User: The target is a putative addiction module antidote protein of the CC2985 family, from Alphaproteobacteria, possibly just one domain of it: MPSKSSLNVSLTPELAAFIAAKLATGRYRSASEVVRAALRLLDKQDRRQERLGDTPAPDGSHAG

The starting binder is this antibody Fv: VH: EVQLVQSGAEVKKPGASVKVSCKASGYTFTEYYNSWVRQAPGQRLEWMGYIDPSGVVTKYNEKFTGRVTITRDTSASTAYMELSSLRSEDTAVYYCARMEFKIIGDQLIITDYWGQGTLVTVSS VL: DIQMTQSPSSLSASVGDRVTITCRASQDEPNFVNWYQQKPGKAPKLLLYYTKNLQSGVPSRFSGSGSGTDYTLTISSLQPEDFATYFCQQISARGFTFGGGTKVEIK

This is the structural model for those sequences.
């Protein structure tokens, strides 16, 4: 028995269709692989946005 | 068990509106999409739209040109489809469905549950 | 928009026959089909999803295959309860698109 939990993720019909299309290309062996790739991209995008937003805030942002 | 029970058959005149109800039981109503599909006699199935689990986001088939509205009443566990400016070609059986698109583990899965259908007849 | 063309529109077969229904998409996206069964006076029932995956409770005599624009539903040994109309379906950014259906009659 795998010791890891399985995550149940509800999708829009369109996102499910997108994942199905990716699987049909043969580049991914499972829906989980598609999700991992997407989360990696999201993480990369979020870190880039955080670096762009890491400049010191004007005094107003700390005052509220 | 999951059940979707729809309101009864209706006869309407052209230009009127119809509002079909779909009462859900056997599941947490607010966690699933509610979708609507119609079928004119002897014709293919035609998707009308859905409302998302939040109850705020809707998507409609553009062929209905803004005539369809999908809403829900969470306190009654009931979804509604209203079709306005009825025409004779809107005569059809209207189905509600709980359709779910999900990932469980490594697998991409669809599940579906359908109402019994509601015949709407539009005649002068 | 994707259009789905099914063939044949109807067929007759005997119990035990192998039945093949085809579905052609007008475009090569999203590169899969789902299949529904509908009996007279009843709501549709999902049979196969994403081309070849059987829905829970569907007998193994049903199978699906295909890629690109051409897809096939096969019933390996037709049973009396398989009298129904079968629809293919795709999902795209524009929503759900269904084929015109294939009526299967048992001789």
């Amino acid at each position: 028995m795998p010791s890891k939990s399985s995550l149940n993720v509800s999708l829009t019909p369109e996102l499910a269709a997108f994942i199905a299309a990716k699987l049909a290309t043969g580049r991914y062996r499972s829906a989980s692989e598609v999700v991992r790739a997407a989360l990696r991209l999201l993480d990369k995008q979020d870190r880039r946005q955080e670096r762009l937003g890491d400049t010191p805030a004007p005094d107003g942002s700390h005052a509220g | 068990e999951v059940q979707l029970v729809q309101s009864g058959a209706e006869v309407k005149k052209p230009g009127a509106s119809v509002k079909v109800s779909c009462k859900a039981s056997g599941y947490t109503f607010t966690e699933y999409y509610n979708s609507w599909v119609r079928q004119a006699p002897g014709q293919r199935l035609e998707w009308m739209g859905y409302i998302d689990p939040s109850g705020v986001v809707t998507k409609y088939n553009e062929k209905f040109t803004g005539r369809v509205t999908i809403t829900r009443d969470t306190s009654a566990s009931t979804a509604y489809m209203e079709l306005s400016s009825l025409r004779s070609e809107d005569t059809a059986v209207y189905y509600c469905a709980r359709m779910e698109f999900k990932i469980i583990g490594d697998q991409l899965i669809i599940t579906d549950y359908w109402g019994q259908g509601t015949l709407v007849t539009v005649s002068s | 928009d994707i259009q789905m063309t099914q063939s044949p529109s109807s067929l007759s077969a005997s119990v035990g026959d192998r039945v093949t229904i085809t579905c052609r998409a007008s475009q090569d996206e999203p590169n899969f089909v789902n299949w529904y069964q509908q009996k007279p006076g009843k709501a549709p029932k999902l049979l196969l999803y994403y081309t070849k995956n059987l829905q829970s409770g569907v007998p193994s005599r049903f199978s699906g295959s295909g890629s690109g624009t051409d897809y096939t539903l096969t019933i390996s040994s037709l049973q009396p309860e398989d009298f129904a109309t079968y629809f293919c379906q795709q999902i795209s950014a524009r929503g759900f698109t269904f084929g015109g259906g294939t009526k299967v009659e048992i001789k």

How does it sit?

Model: Every structure and binding effect here is computed, and nothing is measured. H: and L: mark the binder's heavy and light chains, numbered sequentially rather than by an antibody scheme; unprefixed residues are the target's.

CDR-H3 runs along the target's Asn8–Ser10 strand, with backbone hydrogen bonds to Val9 and Leu11, and reaches Ser30–Ser32. H:Leu108 and the light chain cover an alanine-rich helix. H:Tyr33 and H:Tyr50 meet Pro13 at its start, and H:Lys59 forms a salt bridge with Glu14.

User: The first round is H:Glu100Arg + L:Asn31Phe. The CDR-H3 glutamate grazes Ser10, and the CDR-L1 asparagine rests on Ala24. Is this an upgrade for binding?

Model: Yes, a large predicted upgrade, and it becomes the template, the best design so far. H:Arg100 hydrogen-bonds to Ser10, while L:Phe31 only brushes Ala17. New hydrogen bonds join H:Lys102 to Asn8 and the H:Gly105 backbone to Leu7, although Glu14 loses its salt bridge and hydrogen bond. Closer pairing with the strand may explain the gain, but neither mutation is isolated.

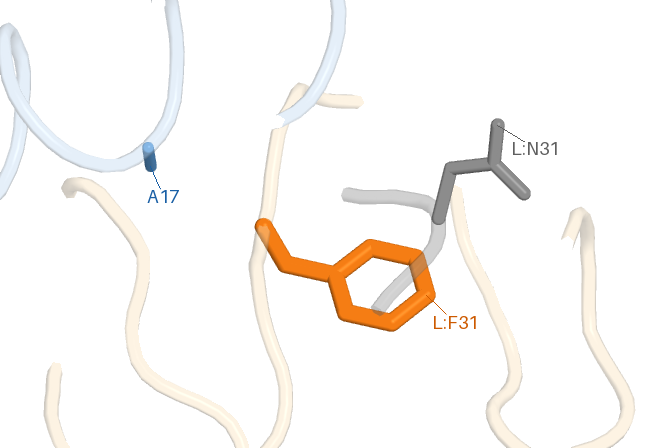
L:Asn31Phe near Ala17, with the old binder laid onto the new pose, the old side chain gray, the new one orange and target residues blue. Only one of the repeated predictions is pictured each time, with dashes for its possible hydrogen bonds; the discussion ignores those that don't recur across predictions.

User: In L:Phe31Ser + L:Ala93Ser, the phenylalanine skims Ala17 and the CDR-L3 alanine lies against Glu14. Is the target held more firmly?

Model: No, about as firmly in the prediction, so the template stays. L:Ser31 lightly touches Ala17, Ala20 and Ala21, and L:Ser93 still meets Glu14. The ring at L:31 seems dispensable.

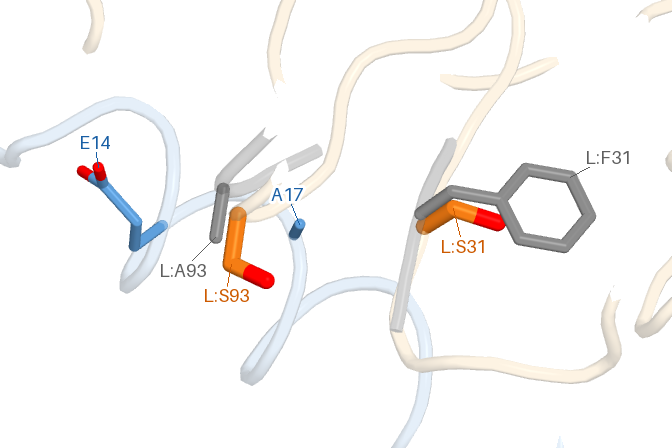
L:Phe31Ser + L:Ala93Ser beside Glu14 and Ala17.

User: H:Tyr33Trp + L:Ile91Val changes residues in CDR-H1 and CDR-L3 that both press on Pro13. Would it mature affinity?

Model: No, predicted affinity erodes sharply, and no reliable pose emerges. Enlarging one side chain while trimming the other may spoil the fit around the rigid proline.

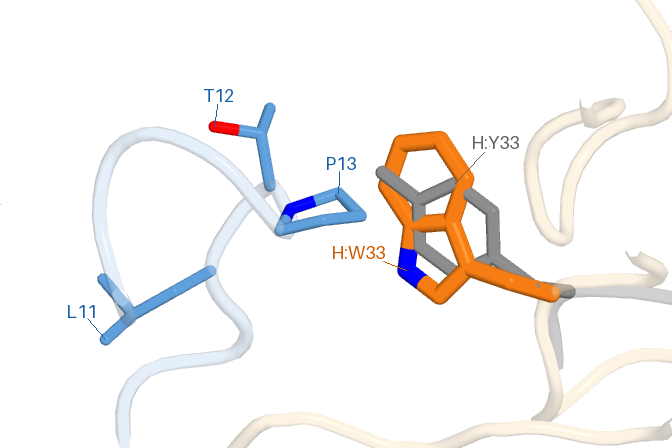
H:Tyr33Trp with Leu11, Thr12 and Pro13.

User: Take L:Pro30Tyr + L:Ile91Gly. The proline contacts Ala17 and Phe18, the isoleucine Pro13. Would swapping the template for this improve our hit?

Model: No, it's a lateral change in predicted binding. L:Tyr30 lies on Phe18 and Ala21, L:Gly91 just reaches Ala17, and L:Phe32 leaves Ala20. The new ring may offset the lost packing. Tolerating glycine at L:91 also casts suspicion on the previous round's tryptophan.

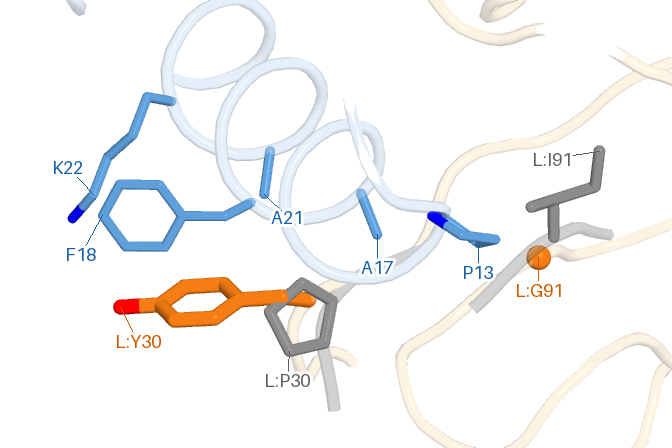
L:Pro30Tyr + L:Ile91Gly amid Pro13, Ala17, Phe18 and Ala21.

User: What about H:Lys102Asp + H:Ile103Leu? The lysine hydrogen-bonds to Asn8; the isoleucine pairs its backbone with Val9 and nestles against Leu11, Ile19 and Ala31. Would this hurt the grip?

Model: Yes, it is expected to weaken binding greatly, leaving the placement uncertain. Aspartate reverses the charge and shortens the reach, while leucine lacks the β-branching that favors a strand. Either could disturb the pairing.

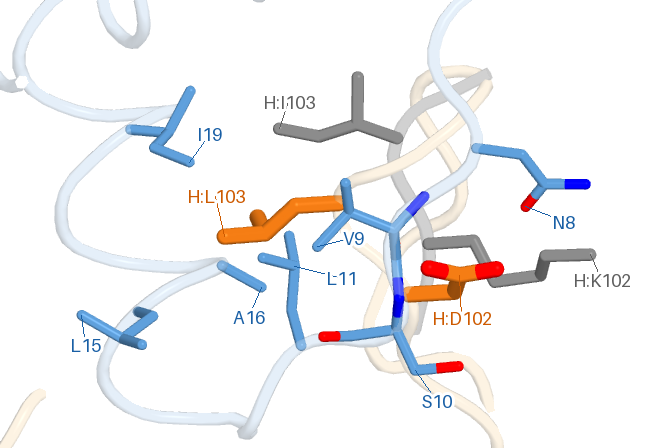
H:Lys102Asp + H:Ile103Leu laid onto the template's pose, near Asn8, Val9, Leu11 and Ile19.

User: H:Ile103Gln + H:Asp106Asn replaces that same isoleucine and an aspartate that rests on Ser30, bonds to Ala31 through its backbone and hydrogen-bonds to Ser32. Has binding improved over the template?

Model: No, computed binding declines steeply, with no trustworthy pose. Glutamine would put a polar group among hydrophobic residues, and asparagine gives up a charge that may suit the start of the Ala31 helix. Their effects can't be separated.

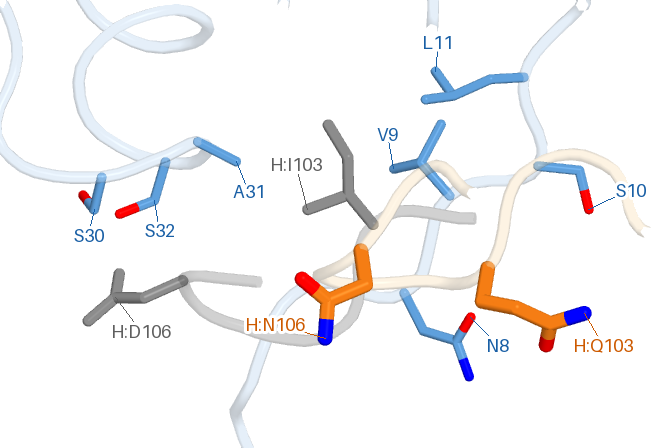
H:Ile103Gln + H:Asp106Asn laid onto the template's pose, by Val9, Leu11 and Ser30–Ser32.

User: Is H:Asp106Leu + L:Ala93Arg an upgrade? The aspartate sits at Ser30–Ser32, the alanine at Glu14.

Model: No, it's a major predicted downgrade, without a dependable pose. Leucine's side chain cannot hydrogen-bond to Ser32, which may be the problem. Arginine could in principle pair with Glu14, but nothing shows that it does.

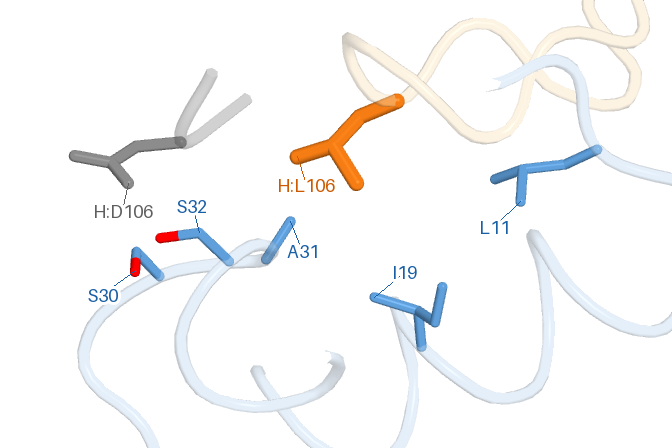
H:Asp106Leu laid onto the template's pose, facing Ser30, Ala31 and Ser32.

User: Consider H:Lys59Tyr + L:Phe31Leu + L:Ala93Tyr. The CDR-H2 lysine now has no lasting contact, the phenylalanine grazes Ala17, and the alanine meets Glu14. Is the target bound more firmly?

Model: No, far less firmly in the model, which cannot place the binder with confidence. The added tyrosines might crowd the Glu14 region, though any of these mutations could be responsible.

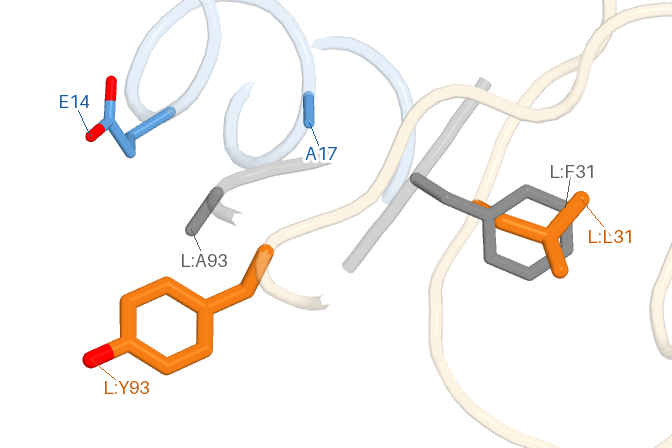
L:Phe31Leu + L:Ala93Tyr laid onto the template's pose, next to Glu14 and Ala17.

User: L:Phe31Tyr + L:Ala93Ser revisits the residues by Ala17 and Glu14. Does it count as affinity-maturing?

Model: No, predicted affinity drops heavily and the pose is unresolved. L:Ser93 is tolerated alongside L:Ser31, so the tyrosine is the likelier cause. The contacts don't explain why an added hydroxyl would cost so much.

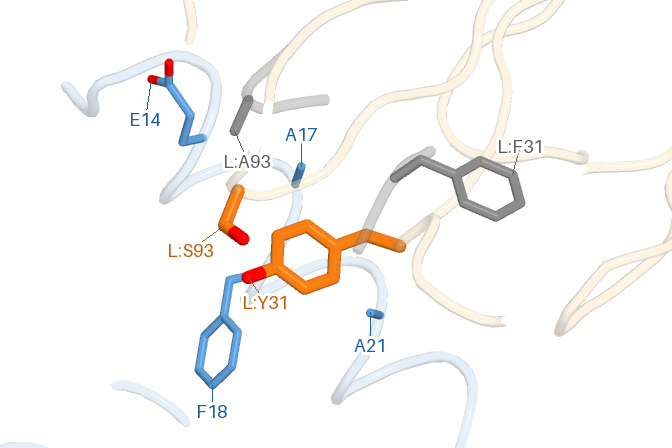
L:Phe31Tyr + L:Ala93Ser with Glu14, Ala17, Phe18 and Ala21.

User: In H:Gln107Asn + H:Ile110Phe + L:Phe31Ile, the glutamine brushes Ala31, the CDR-H3 isoleucine has no regular target contact, and the phenylalanine skims Ala17. Would this swap improve our hit?

Model: Yes, it's a clear predicted improvement and becomes the template. H:Asn107 still brushes Ala31, H:Phe110 stays off the target, and L:Ile31 grazes Ala17 and Ala21. H:Leu108 gains Leu23, L:Tyr50 shifts from Ala20 to Ala16, and L:Pro30 leaves Ala17. Similar shifts bring no gain in round two, so the cause may be indirect, perhaps the shape of CDR-H3.

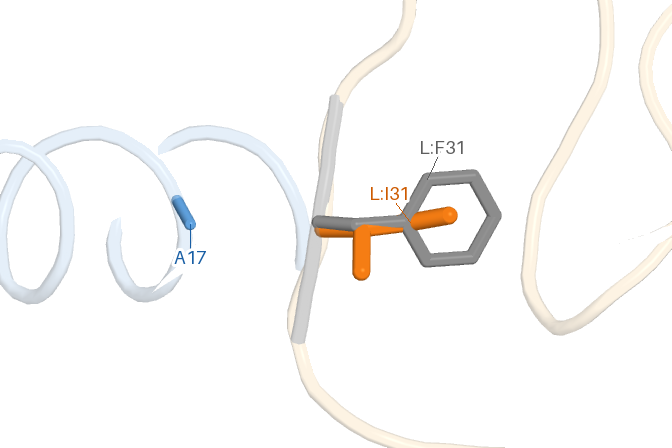
L:Phe31Ile alongside Ala17.

User: H:Glu31Asp + H:Ser54Asp alters CDR-H1 and CDR-H2 residues that make no consistent target contact. Would it hurt the grip?

Model: Yes, modelled binding weakens substantially. Neither aspartate engages the target, and H:Leu108 loses Leu23. Extra negative charge or altered loop shapes might matter, but the contacts hardly account for so large a loss.

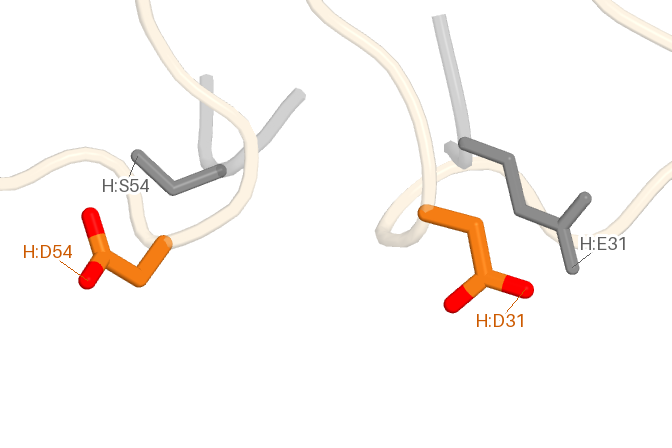
H:Glu31Asp + H:Ser54Asp, with no target residue close enough to draw.

User: With H:Tyr33Thr + L:Phe32Val, the tyrosine starts on Pro13 and the phenylalanine across Ala16, Ala17 and Ala20. Does binding improve?

Model: No, it declines severely in the prediction. H:Thr33 loses touch with the target, L:Val32 keeps only Ala20, and L:Ile91 comes off Pro13. H:Tyr50 and H:Lys59 return to Glu14 without rescuing it. Small, branched side chains probably cannot cover this shallow surface as the rings do.

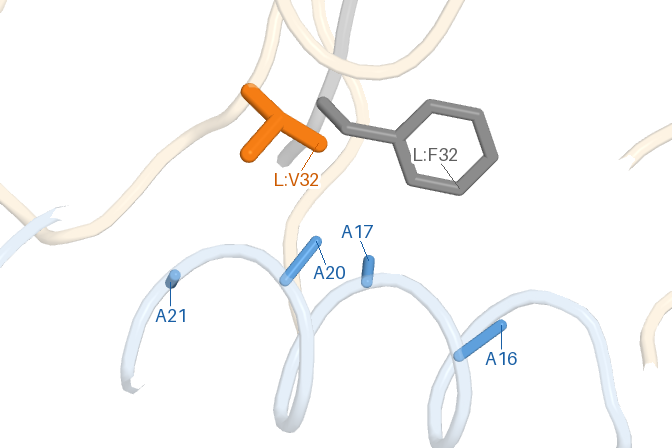
L:Phe32Val opposite Ala16, Ala17, Ala20 and Ala21.

User: Is H:Tyr33His + H:Asp106Gly an upgrade? These are the contacts with Pro13 and Ser30–Ser32 again.

Model: No, it's a steep computed downgrade. H:His33 still sits on Pro13, but H:Gly106 lets go of the target, and the hydrogen bonds to Asn8 and Leu7 disappear. That suggests a loosened CDR-H3 tip, though histidine may contribute.

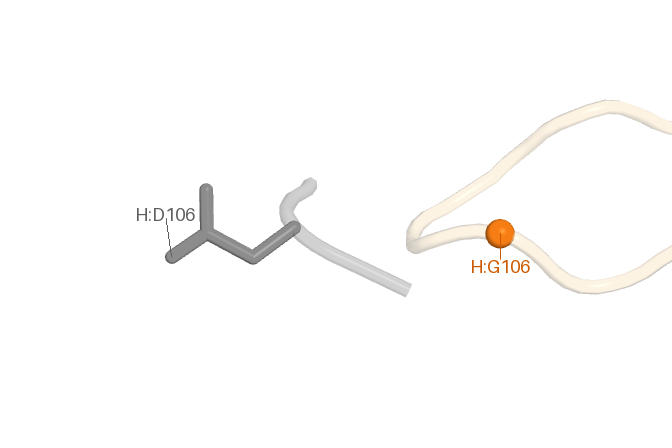
H:Asp106Gly, with the old binder laid onto the new pose and no target residue close enough to draw.

User: In L:Tyr50Phe + L:Ile91Thr, the CDR-L2 tyrosine leans on Ala16 and the isoleucine on Pro13. Is the target held more firmly?

Model: No, less firmly by prediction, though this is no collapse. L:Phe50 covers Ala16 and Ala20, and L:Thr91 still meets Pro13. A polar group beside the proline or the missing tyrosine hydroxyl could matter, but the contacts leave it open.

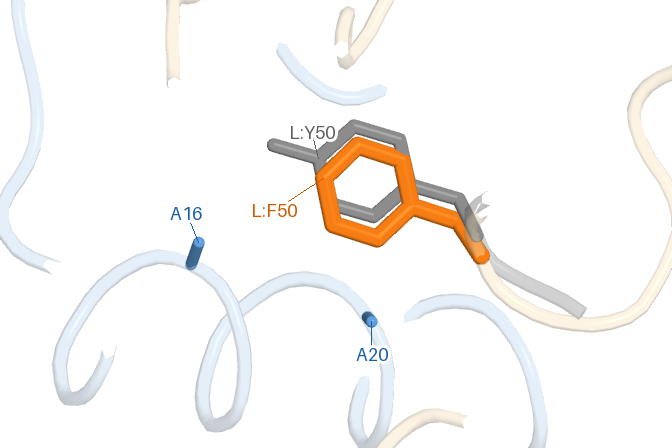
L:Tyr50Phe against Ala16 and Ala20.

User: Would H:Ile104Val + H:Asp106Lys + L:Ala93Pro mature affinity? The isoleucine grazes Leu7 and Asn8, the aspartate holds Ser30–Ser32, and the alanine touches Glu14.

Model: No, expected affinity erodes drastically, and no convincing pose remains. A long, positive lysine probably suits the start of a helix poorly, and proline may also distort CDR-L3.

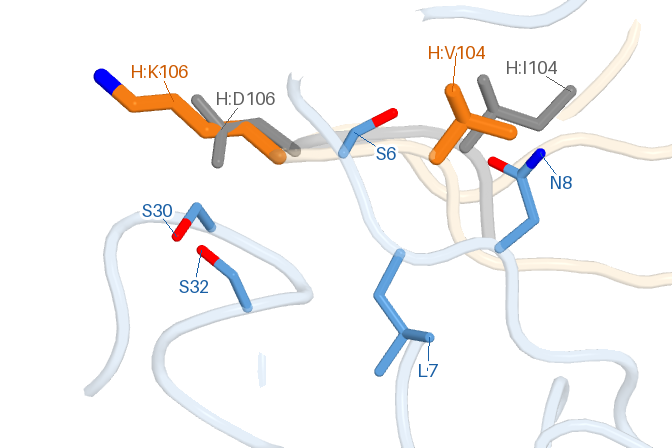
H:Ile104Val + H:Asp106Lys near Leu7, Asn8, Ser30 and Ser32.

User: Now H:Asn34Asp + H:Asn107Gln + L:Ile31Asn. H:Asn34 in CDR-H1 has no stable target contact, H:Asn107 brushes Ala31, and L:Ile31 skims Ala17 and Ala21. Would this improve our hit?

Model: No, it's predicted to be a lateral change, so the template stays. H:Asp34 remains off the target, H:Gln107 brushes Ala31, L:Asn31 lightly meets the helix alanines, and H:Tyr33 regains Thr12. Restoring the starting residues at H:107 and L:31 without loss hints that H:Arg100 and H:Phe110 matter more, though neither is tested alone.

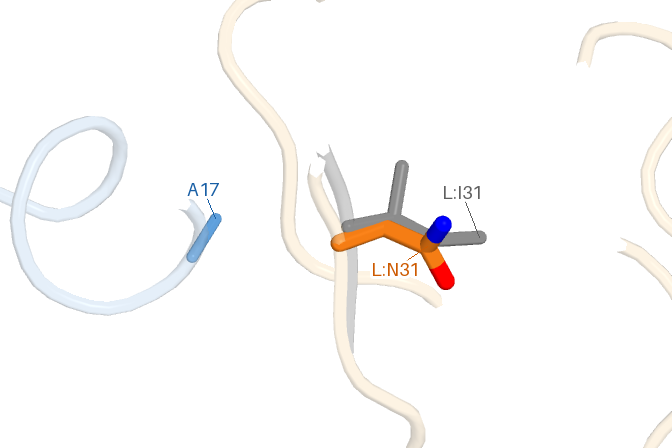
L:Ile31Asn close to Ala17.

User: Would H:Ile103Val + H:Ile104Val hurt the grip? The first pairs with Val9 and contacts Leu11, Ile19 and Ala31; the second grazes Leu7 and Asn8.

Model: No, predicted binding holds steady, and the template is kept. H:Val103 retains the backbone bond and lies against Val9 and Leu11, giving up Ile19 and Ala31. H:Val104 settles on Asn8, and new hydrogen bonds link H:Gly105 to Ser32 and H:Asp106 to Ser30. Unlike leucine or glutamine, valine keeps the β-branch, which may preserve the strand pairing.

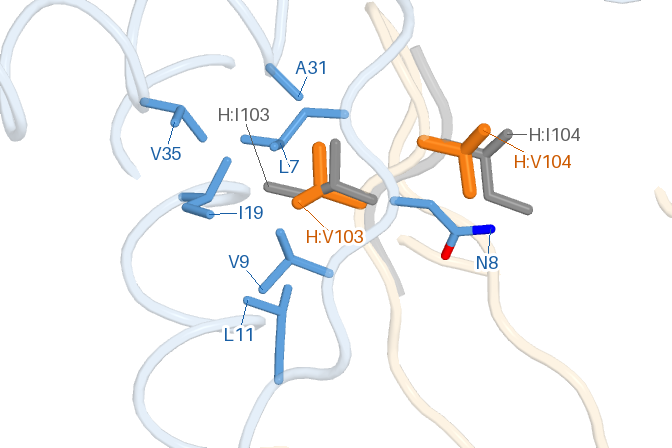
H:Ile103Val + H:Ile104Val among Asn8, Val9, Leu11, Ile19 and Ala31.

User: In H:Leu108Ser + L:Ile31Val, the leucine fits against Ile19, Ala20, Leu23 and Ala31, while the isoleucine skims Ala17 and Ala21. Has binding improved over the template?

Model: No, modelled binding falls a long way, with no credible pose. Serine would leave that hydrophobic patch uncovered, making it a likelier cause than the small trim at L:31.

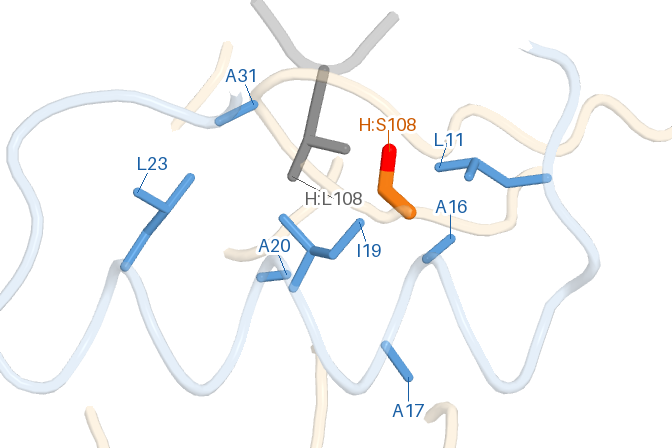
H:Leu108Ser laid onto the template's pose, by Ile19, Ala20, Leu23 and Ala31.

User: Which design comes out best overall?

Model: The one from round ten: VH: EVQLVQSGAEVKKPGASVKVSCKASGYTFTEYYNSWVRQAPGQRLEWMGYIDPSGVVTKYNEKFTGRVTITRDTSASTAYMELSSLRSEDTAVYYCARMRFKIIGDNLIFTDYWGQGTLVTVSS VL: DIQMTQSPSSLSASVGDRVTITCRASQDEPIFVNWYQQKPGKAPKLLLYYTKNLQSGVPSRFSGSGSGTDYTLTISSLQPEDFATYFCQQISARGFTFGGGTKVEIK

It differs from the start by H:Glu100Arg + H:Gln107Asn + H:Ile110Phe + L:Asn31Ile. It is predicted to bind far better, with a moderately confident interface. None of these residues is among its main contacts, even H:Arg100, so they may act by positioning the loops.

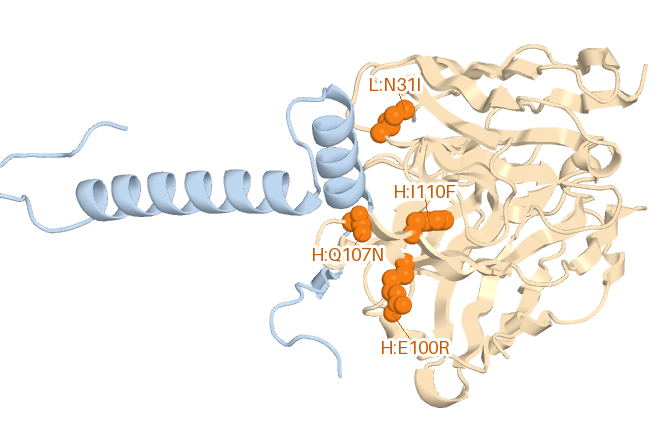
The whole final complex, with the target pale blue, the binder pale orange and side chains that differ from the start as orange spheres.

User: So what does this target want from a binder?

Model: The predictions favor a CDR-H3 that pairs with the backbone at Leu7, Val9 and Leu11. That means H:Phe101 against Leu11, Pro13 and Ala16, H:Lys102 reaching Asn8, a β-branched hydrophobic residue at H:103, and glycine at H:105. They also favor aspartate at H:106 for Ser30–Ser32 and leucine at H:108 for the patch around Ile19 and Leu23.

The helix appears to want aromatic cover: H:Tyr33 and L:Phe96 on Pro13, with L:Phe32 and L:Tyr50 over the alanines. A small residue suits L:93, and a salt bridge to Glu14 seems unnecessary. L:31 accepts several side chains, though tyrosine fares poorly.

The predictions argue against replacing H:Asp106 or H:Tyr33, shrinking H:Leu108 or L:Phe32, and assuming that positions off the interface are free to change. Since every round combines mutations, each preference for a single position remains an inference.